The target is an IS110 family transposase from Allobaculum.

Target sequence: MTIQIQKSVCAGLDVHKNNVYACVCCSVKDPKTNVDVLKLKSKKFRSNHTDLSEMCDWILEMTKKILKSQPHDPIDVYMESTGKYSTPVYNVCEEKKLIPHIVNPKHVRMITGQKTDQKDAAWIAELGINGLLRESYIPERRI

Starting nanobody, numbered sequentially along the chain: DVQLQASGGGSVQAGGSLRLSCVASQNLSDFNIVGWYRQVPGSQRERVALIFGGFPAYAGSVEGRFTISRDNAKNSIYLQMNNLKPEDSAVYYCRAGRRRFYWGQGTQVTVSS

Backbone model:
């Protein structure tokens, strides 16, 4: 914990049966000021393999467009466990060299805690870029 | 446009305690995320503690010893540091925002063995 790299980019996904809402969140640093700015871009995709592959390409392209020459780590992609619908999305992300993470919906609600309806992809991305999402999900057989 | 003023640093023996304060120039309730970072010379600034929507989170190296809190009525963010170790010596910076994040100036914490 003595070395900490603040992430410059992550993505949040809101996975549904037929659609995935994606949000790329980039932290843009102004080297001349004491200000970091989060820039978010969102887009909707269908859940078929072709469109999910396009979603991953879009994440990569938007990251490059927003961060330009600013260096970044491999892109973490966060999604809540939605039963069977998240597995195909997870697999396509891995194929595209993104780093997918399935997070526990109870944990997201605990962090959100407040009376807010912000559970969309942008919210997930904001939580992820601030290091608040842990892939602490333990499958039933690994308790 | 937002100013954060950190204070409360100082010198202390190992095992001692310090309380850092950070006062914001704007209504702190407008910020989703408030936190403390620290930096030793030659290293990158590291996250120590933050609050997101009332949810506190800590670096593993300080969990159980440090407590972050906020007082929206006083526009203030606090870091209570107990059982301090020489490894905790650093310049401490507060940070606050939602999508634009502002940094305070540092306050030096020195823990001697």
């Amino acid at each position: 914990m003595t070395i900490q790299i603040q992430k410059s980019v992550c993505a949040g996904l809101d996975v549904h049966k037929n659609n995935v809402y994606a949000c790329v969140c980039c932290s843009v640093k102004d080297p001349k000021t004491n200000v970091d700015v989060l820039k978010l871009k969102s887009k909707k995709f269908r859940s078929n393999h072709t469109d999910l592959s396009e979603m991953c390409d879009w994440i990569l392209e938007m990251t490059k467009k927003i961060l330009k020459s600013q260096p970044h780590d491999p892109i973490d992609v966060y999604m809540e466990s939605t039963g069977k619908y998240s597995t195909p999305v997870y697999n396509v992300c891995e194929e595209k060299k993104l780093i997918p993470h399935i997070v526990n919906p109870k944990h997201v609600r605990m962090i959100t805690g407040q009376k807010t309806d912000q559970k969309d992809a942008a919210w997930i991305a904001e939580l992820g870029i601030n290091g608040l999402l842990r892939e602490s999900y333990i499958p039933e057989r690994r308790i | 446009d937002v100013q954060l003023q950190a204070s409360g640093g100082g010198s202390v023996q190992a095992g001692g305690s310090l309380r850092l304060s950070c006062v914001a120039s704007q209504n702190l309730s407008d910020f989703n995320i408030v936190g403390w970072y620290r930096q030793v010379p030659g290293s990158q600034r590291e996250r120590v503690a933050l609050i997101f929507g009332g949810f506190p989170a800590y670096a593993g190296s300080v969990e159980g010893r440090f407590t972050i809190s906020r007082d929206n009525a006083k526009n203030s963010i606090y870091l209570q540091m107990n059982n301090l170790k020489p490894e905790d010596s650093a310049v401490y910076y507060c940070r606050a925002g939602r999508r634009r994040f502002y940094w305070g100036q540092g306050t030096q914490v020195t823990v001697s063995s």

All structures and binding outcomes here are computed predictions, with no measurements behind them.

## Variant 1: F52L, A59V, R95T

If F52L, A59V and R95T are made, the binder is predicted to bind far worse, and it has no reliable pose. In the starting design, F52 in CDR2 packs against the target's I111, W123, L127 and L132, while R95 in CDR3 forms a salt bridge with target D36. A59 makes no steady contact. Leucine offers less hydrophobic surface and threonine has no charge, so either could be responsible.

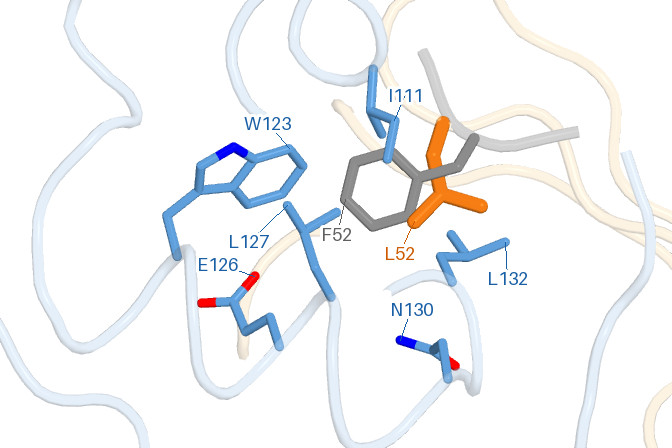
F52L near target I111, W123, L127 and L132, with the old side chain gray, the new one orange and target residues blue. Dashes in these pictures mark polar contacts in a single prediction; the text goes by what most predictions agree on, which may be fewer bonds.

## Variant 2: L50I, F52D, Y102K

For this binder, L50I, F52D and Y102K are predicted to hinder binding severely, leaving no dependable pose. Originally, L50 rests on target L132 and Y102 only grazes target V35. F52D is the likeliest culprit, since burying a carboxylate among hydrophobic side chains is costly.

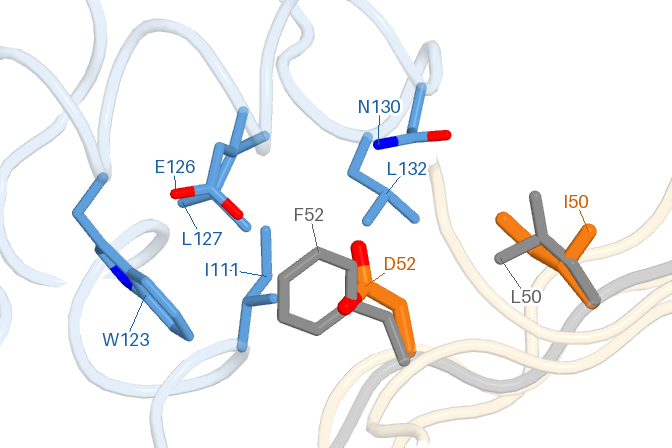
F52D and L50I, laid onto the earlier design's pose, near target I111, W123, L127 and L132.

## Variant 3: N32Y, F52I, R98W

Carrying N32Y, F52I and R98W, the binder is greatly impaired in predicted binding, and its placement is uncertain. N32 and R98 start out just brushing target W123 and L38, respectively. Larger rings there evidently do not offset whatever is lost, perhaps the flat packing face of F52.

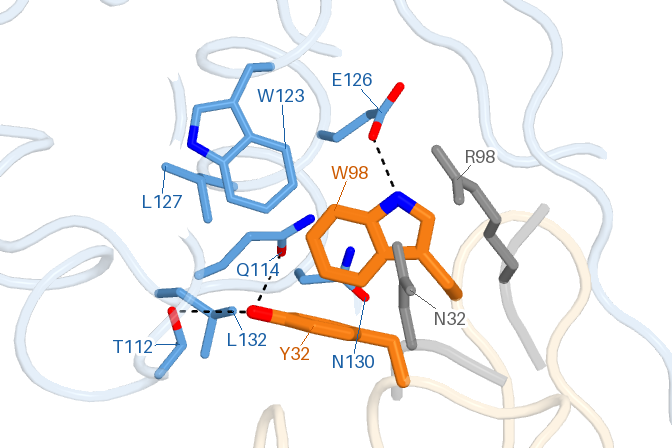
R98W and N32Y, with target W123, E126, L127 and N130.

## Variant 4: G53L, A59I, R99E

The variant with G53L, A59I and R99E is predicted to be a weaker binder than the starting design. In CDR3, E99 keeps arginine's backbone hydrogen bond to target L38 but loses its packing on L38 and L40 and its salt bridge to E126. Placing one glutamate near another probably hurts. In CDR2, I59 gains packing on target I3, and L53 only skims K115 and W123.

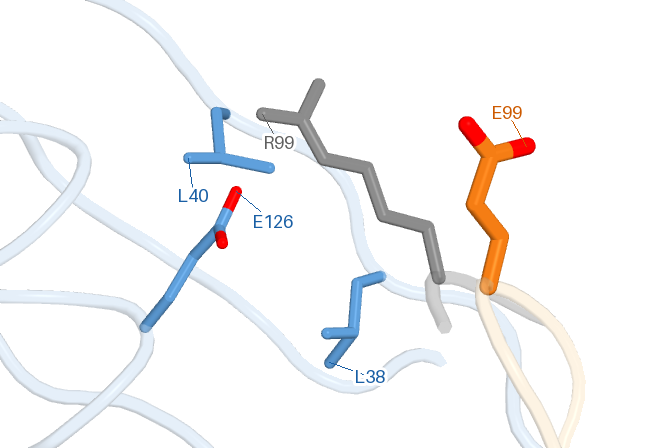
R99E beside target L38, L40 and E126.

## Variant 5: F52L, G53A, R100W

With F52L, G53A and R100W, the binder is expected to bind far worse, and no clear pose emerges. The substitutions disturb CDR3's R100, which packs on target V37, and the flexible glycine beside F52. Still, F52L is the shared feature with variant 1, which adds to the suspicion that leucine cannot replace the ring.

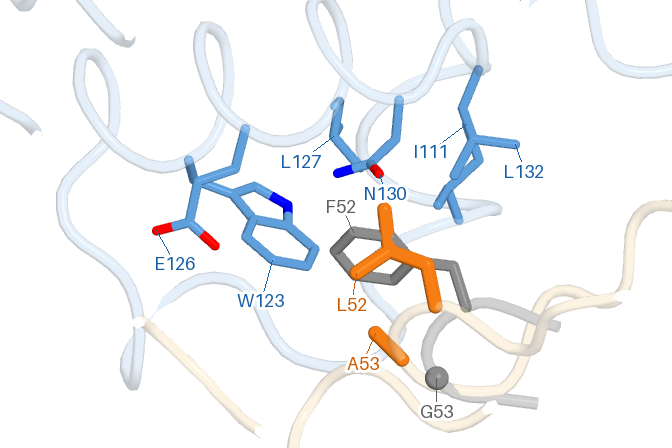
F52L and G53A near target I111, W123, L127 and L132.

## Variant 6: F52W, R95A, Y102L

Together, F52W, R95A and Y102L sharply hinder predicted binding, and the model cannot place the binder reliably. Tryptophan is aromatic but may be too bulky for the space F52 fills. Alanine also cannot form the salt bridge to target D36, so the cause is ambiguous.

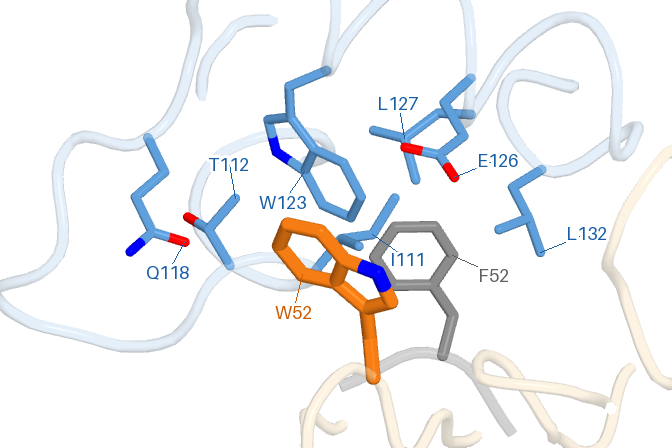
F52W among target I111, W123, L127 and L132.

## Variant 7: I33L, F55Y, R100V

Carrying I33L, F55Y and R100V, the binder is about unchanged in predicted binding. L33 in CDR1 packs on target N130 as isoleucine does. Y55 in CDR2 retains the contacts with target M110 and I111 and adds L132, while V100 touches target V35 as well as V37. These positions seem to tolerate substitutions that preserve packing, but the extra contacts bring no clear gain, and the starting design stays.

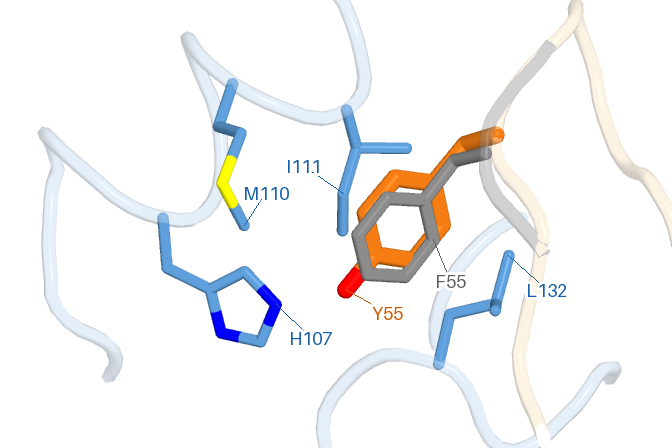
F55Y beside target M110, I111 and L132.

## Variant 8: F52Q, R95G, Y102R

The variant with F52Q, R95G and Y102R is modelled as a much weaker binder, with no trustworthy pose. Glutamine brings a polar amide to the hydrophobic patch around target L127, and glycine removes the side chain that pairs with target D36. Both are plausible causes.

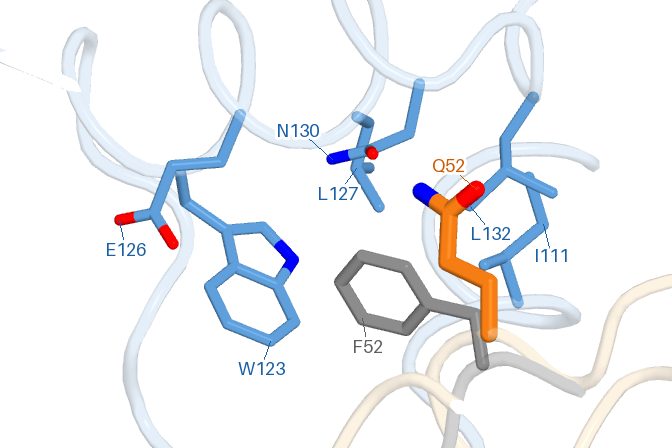
F52Q, laid onto the earlier design's pose, near target I111, W123, L127 and L132.

## Variant 9: F52W, F55Q, R100W

If F52W, F55Q and R100W are made, predicted binding is far worse and the pose is unresolved. R95 is intact this time, so keeping it is not enough. Both CDR2 phenylalanines that cover target I111 are replaced, which may undo that hydrophobic contact.

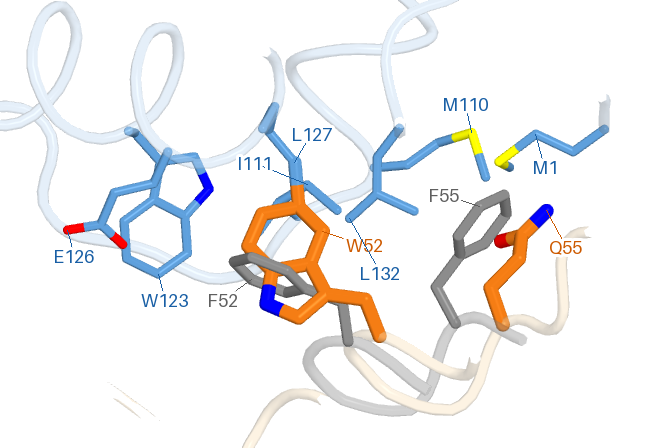
F52W and F55Q near target M110, I111, W123 and L127.

## Variant 10: F52I, A59I, R99H

For this binder, F52I, A59I and R99H are predicted to hinder binding greatly, again without a settled pose. Histidine is shorter than arginine and mostly neutral, making it a doubtful salt-bridge partner for target E126. However, every variant so far that replaces F52 loses its pose, so R99H cannot be judged separately.

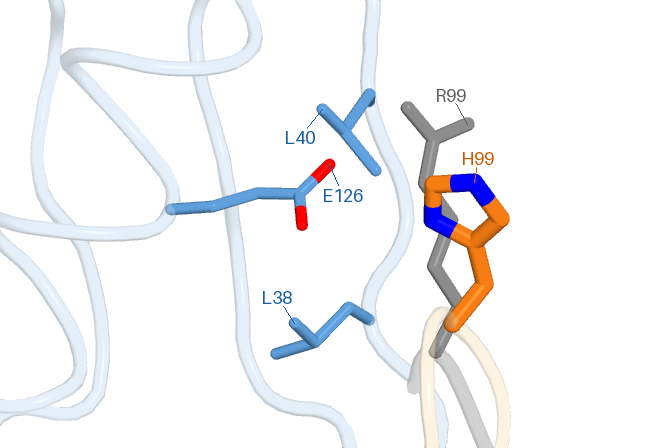
R99H near target L38, L40 and E126.

## Variant 11: I33L, A57D, R99Y

Carrying I33L, A57D and R99Y, the binder is greatly improved in predicted binding and becomes the best design so far. Y99 keeps the backbone hydrogen bond to target L38 and the packing on L40. It replaces the salt bridge to E126 with a hydrogen bond and packs against that glutamate too, suggesting that reach and a donor group matter more than charge.

L33 still rests on target N130, and D57 in CDR2 has no steady contact in this model, where alanine grazed target L132. Elsewhere, binder Y37, R45 and R95 gain packing on target I5, while W103 loses its hydrogen bond to target D36. R99Y is an appealing explanation, but it is not tested alone.

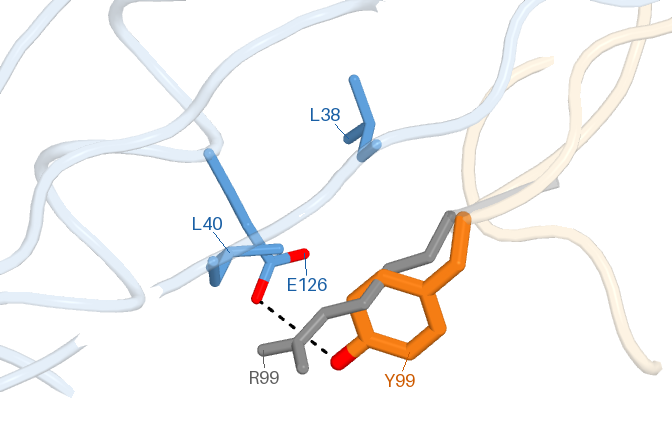
R99Y beside target L38, L40 and E126.

## Variant 12: G53N, G54T, F101Y

The variant with G53N, G54T and F101Y is predicted to be the stronger binder, and it takes over as the best design so far. In CDR3, Y101 preserves the backbone hydrogen bond to target D36 and the packing on L38, while trading a contact with Q6 for packing on D36. N53 only brushes target W123 and T54 has no steady contact, though replacing glycines could stiffen CDR2.

Binder N32 gains a hydrogen bond to target E126 as R98 loses a salt bridge to it. Framework R47 gains packing and a hydrogen bond at target G131, and R95 leaves I5. These shifts do not single out a cause.

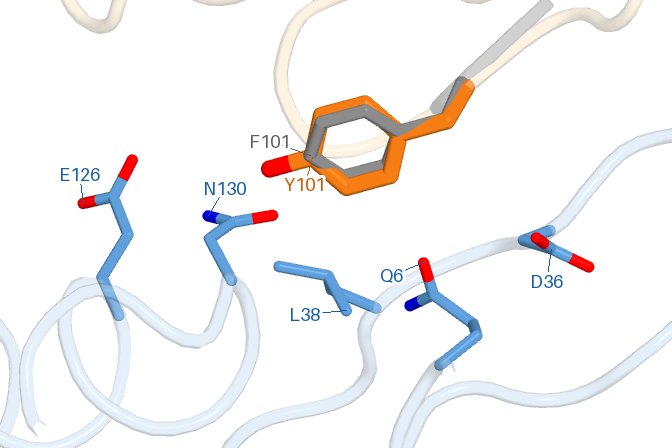
F101Y with target Q6, D36 and L38.

## Variant 13: D57E, R95T, Y99N

Adding D57E, R95T and Y99N to variant 12 is expected to make it bind worse. In variant 12's model, D57 packs on target L132 and forms a salt bridge with R134, and E57 does the same. The clearer losses are in CDR3. T95 gives up arginine's contacts with target Q6 and D36, and N99 keeps only the backbone hydrogen bond to L38. Both side chains are probably too short.

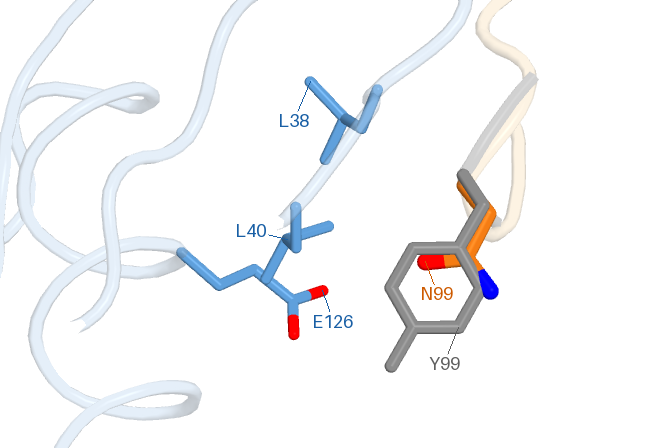
Y99N beside target L38, L40 and E126.

## Variant 14: F52Y, R100M, Y101F

Applied to variant 12, F52Y, R100M and Y101F hinder predicted binding. Y52 holds a pose, touching target I111, L127 and L132 and hydrogen bonding to E126, but it loses the packing on W123 and E126. M100 matches arginine's contacts with target V35 and V37, while F101 stops packing on D36. Binder Y99 also loses packing on target L38 and E126, so the added hydroxyl at 52 may unsettle its neighbors.

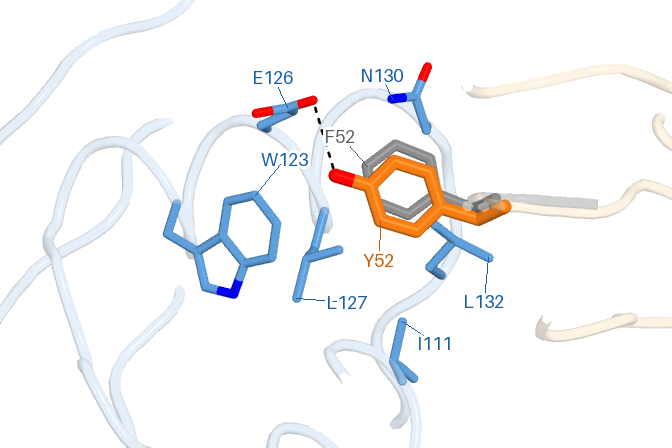
F52Y among target I111, W123, E126, L127 and L132.

## Variant 15: D57W, A59Q, R95H

Carrying D57W, A59Q and R95H, the binder is impaired in predicted binding relative to variant 12. W57 still packs on target L132 but cannot form the salt bridge to R134. H95 loses hold of target Q6 and D36, Q59 makes no steady contact, and binder R47 loses its contacts with target G131. The two missing charge pairs are a likely explanation.

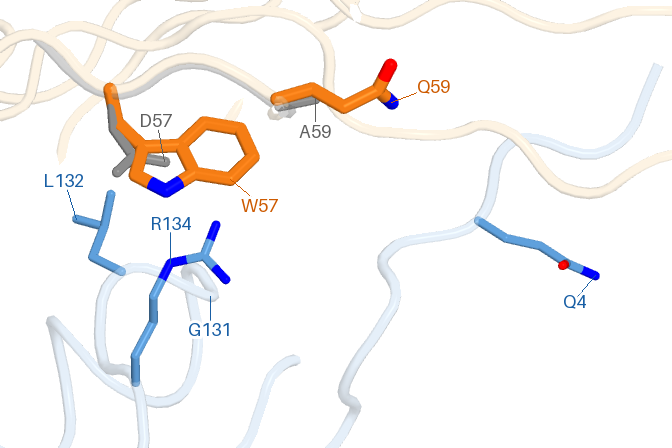
D57W and A59Q near target Q4, G131, L132 and R134.

## What this target wants

Variant 12 is the best design overall, with a confidently modelled interface and far better predicted binding than the start. It carries I33L, G53N, G54T, A57D, R99Y and F101Y.

Final sequence: DVQLQASGGGSVQAGGSLRLSCVASQNLSDFNLVGWYRQVPGSQRERVALIFNTFPDYAGSVEGRFTISRDNAKNSIYLQMNNLKPEDSAVYYCRAGRYRYYWGQGTQVTVSS

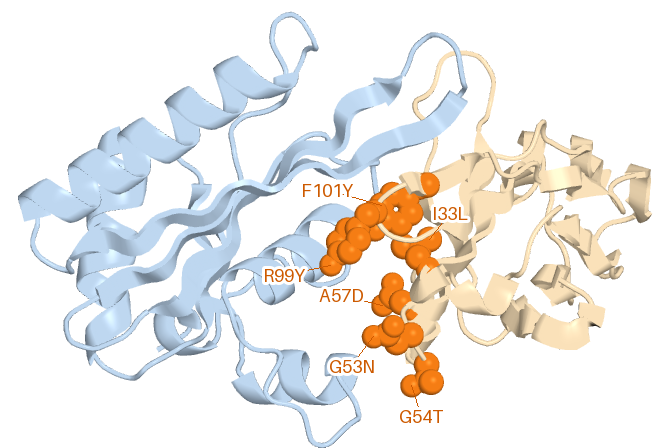
The final complex, with the target pale blue, the binder pale orange and side chains that differ from the start as orange spheres.

The predictions favor phenylalanine at binder position 52, against the target's helical W123 and L127 and nearby L132. Every variant replacing it fares worse, though always alongside other substitutions. An aromatic ring at 55 suits target M110 and I111, and an acidic side chain at 57 can pair with R134. Framework R47, never varied, holds target Q4, N130 and G131.

In CDR3, the favored arrangement has the backbone at 99 and 101 hydrogen bonded to the target strand at L38 and D36. Arginine at 95 supplies a long, positive partner for D36. Tyrosine at 99 both packs and hydrogen bonds to E126, and tyrosine at 101 covers D36 and L38. Position 100 looks more forgiving, since arginine, valine and methionine all pack on target V37.

The predictions argue against replacing F52, shortening or neutralizing R95, and putting an acidic or short polar side chain at 99.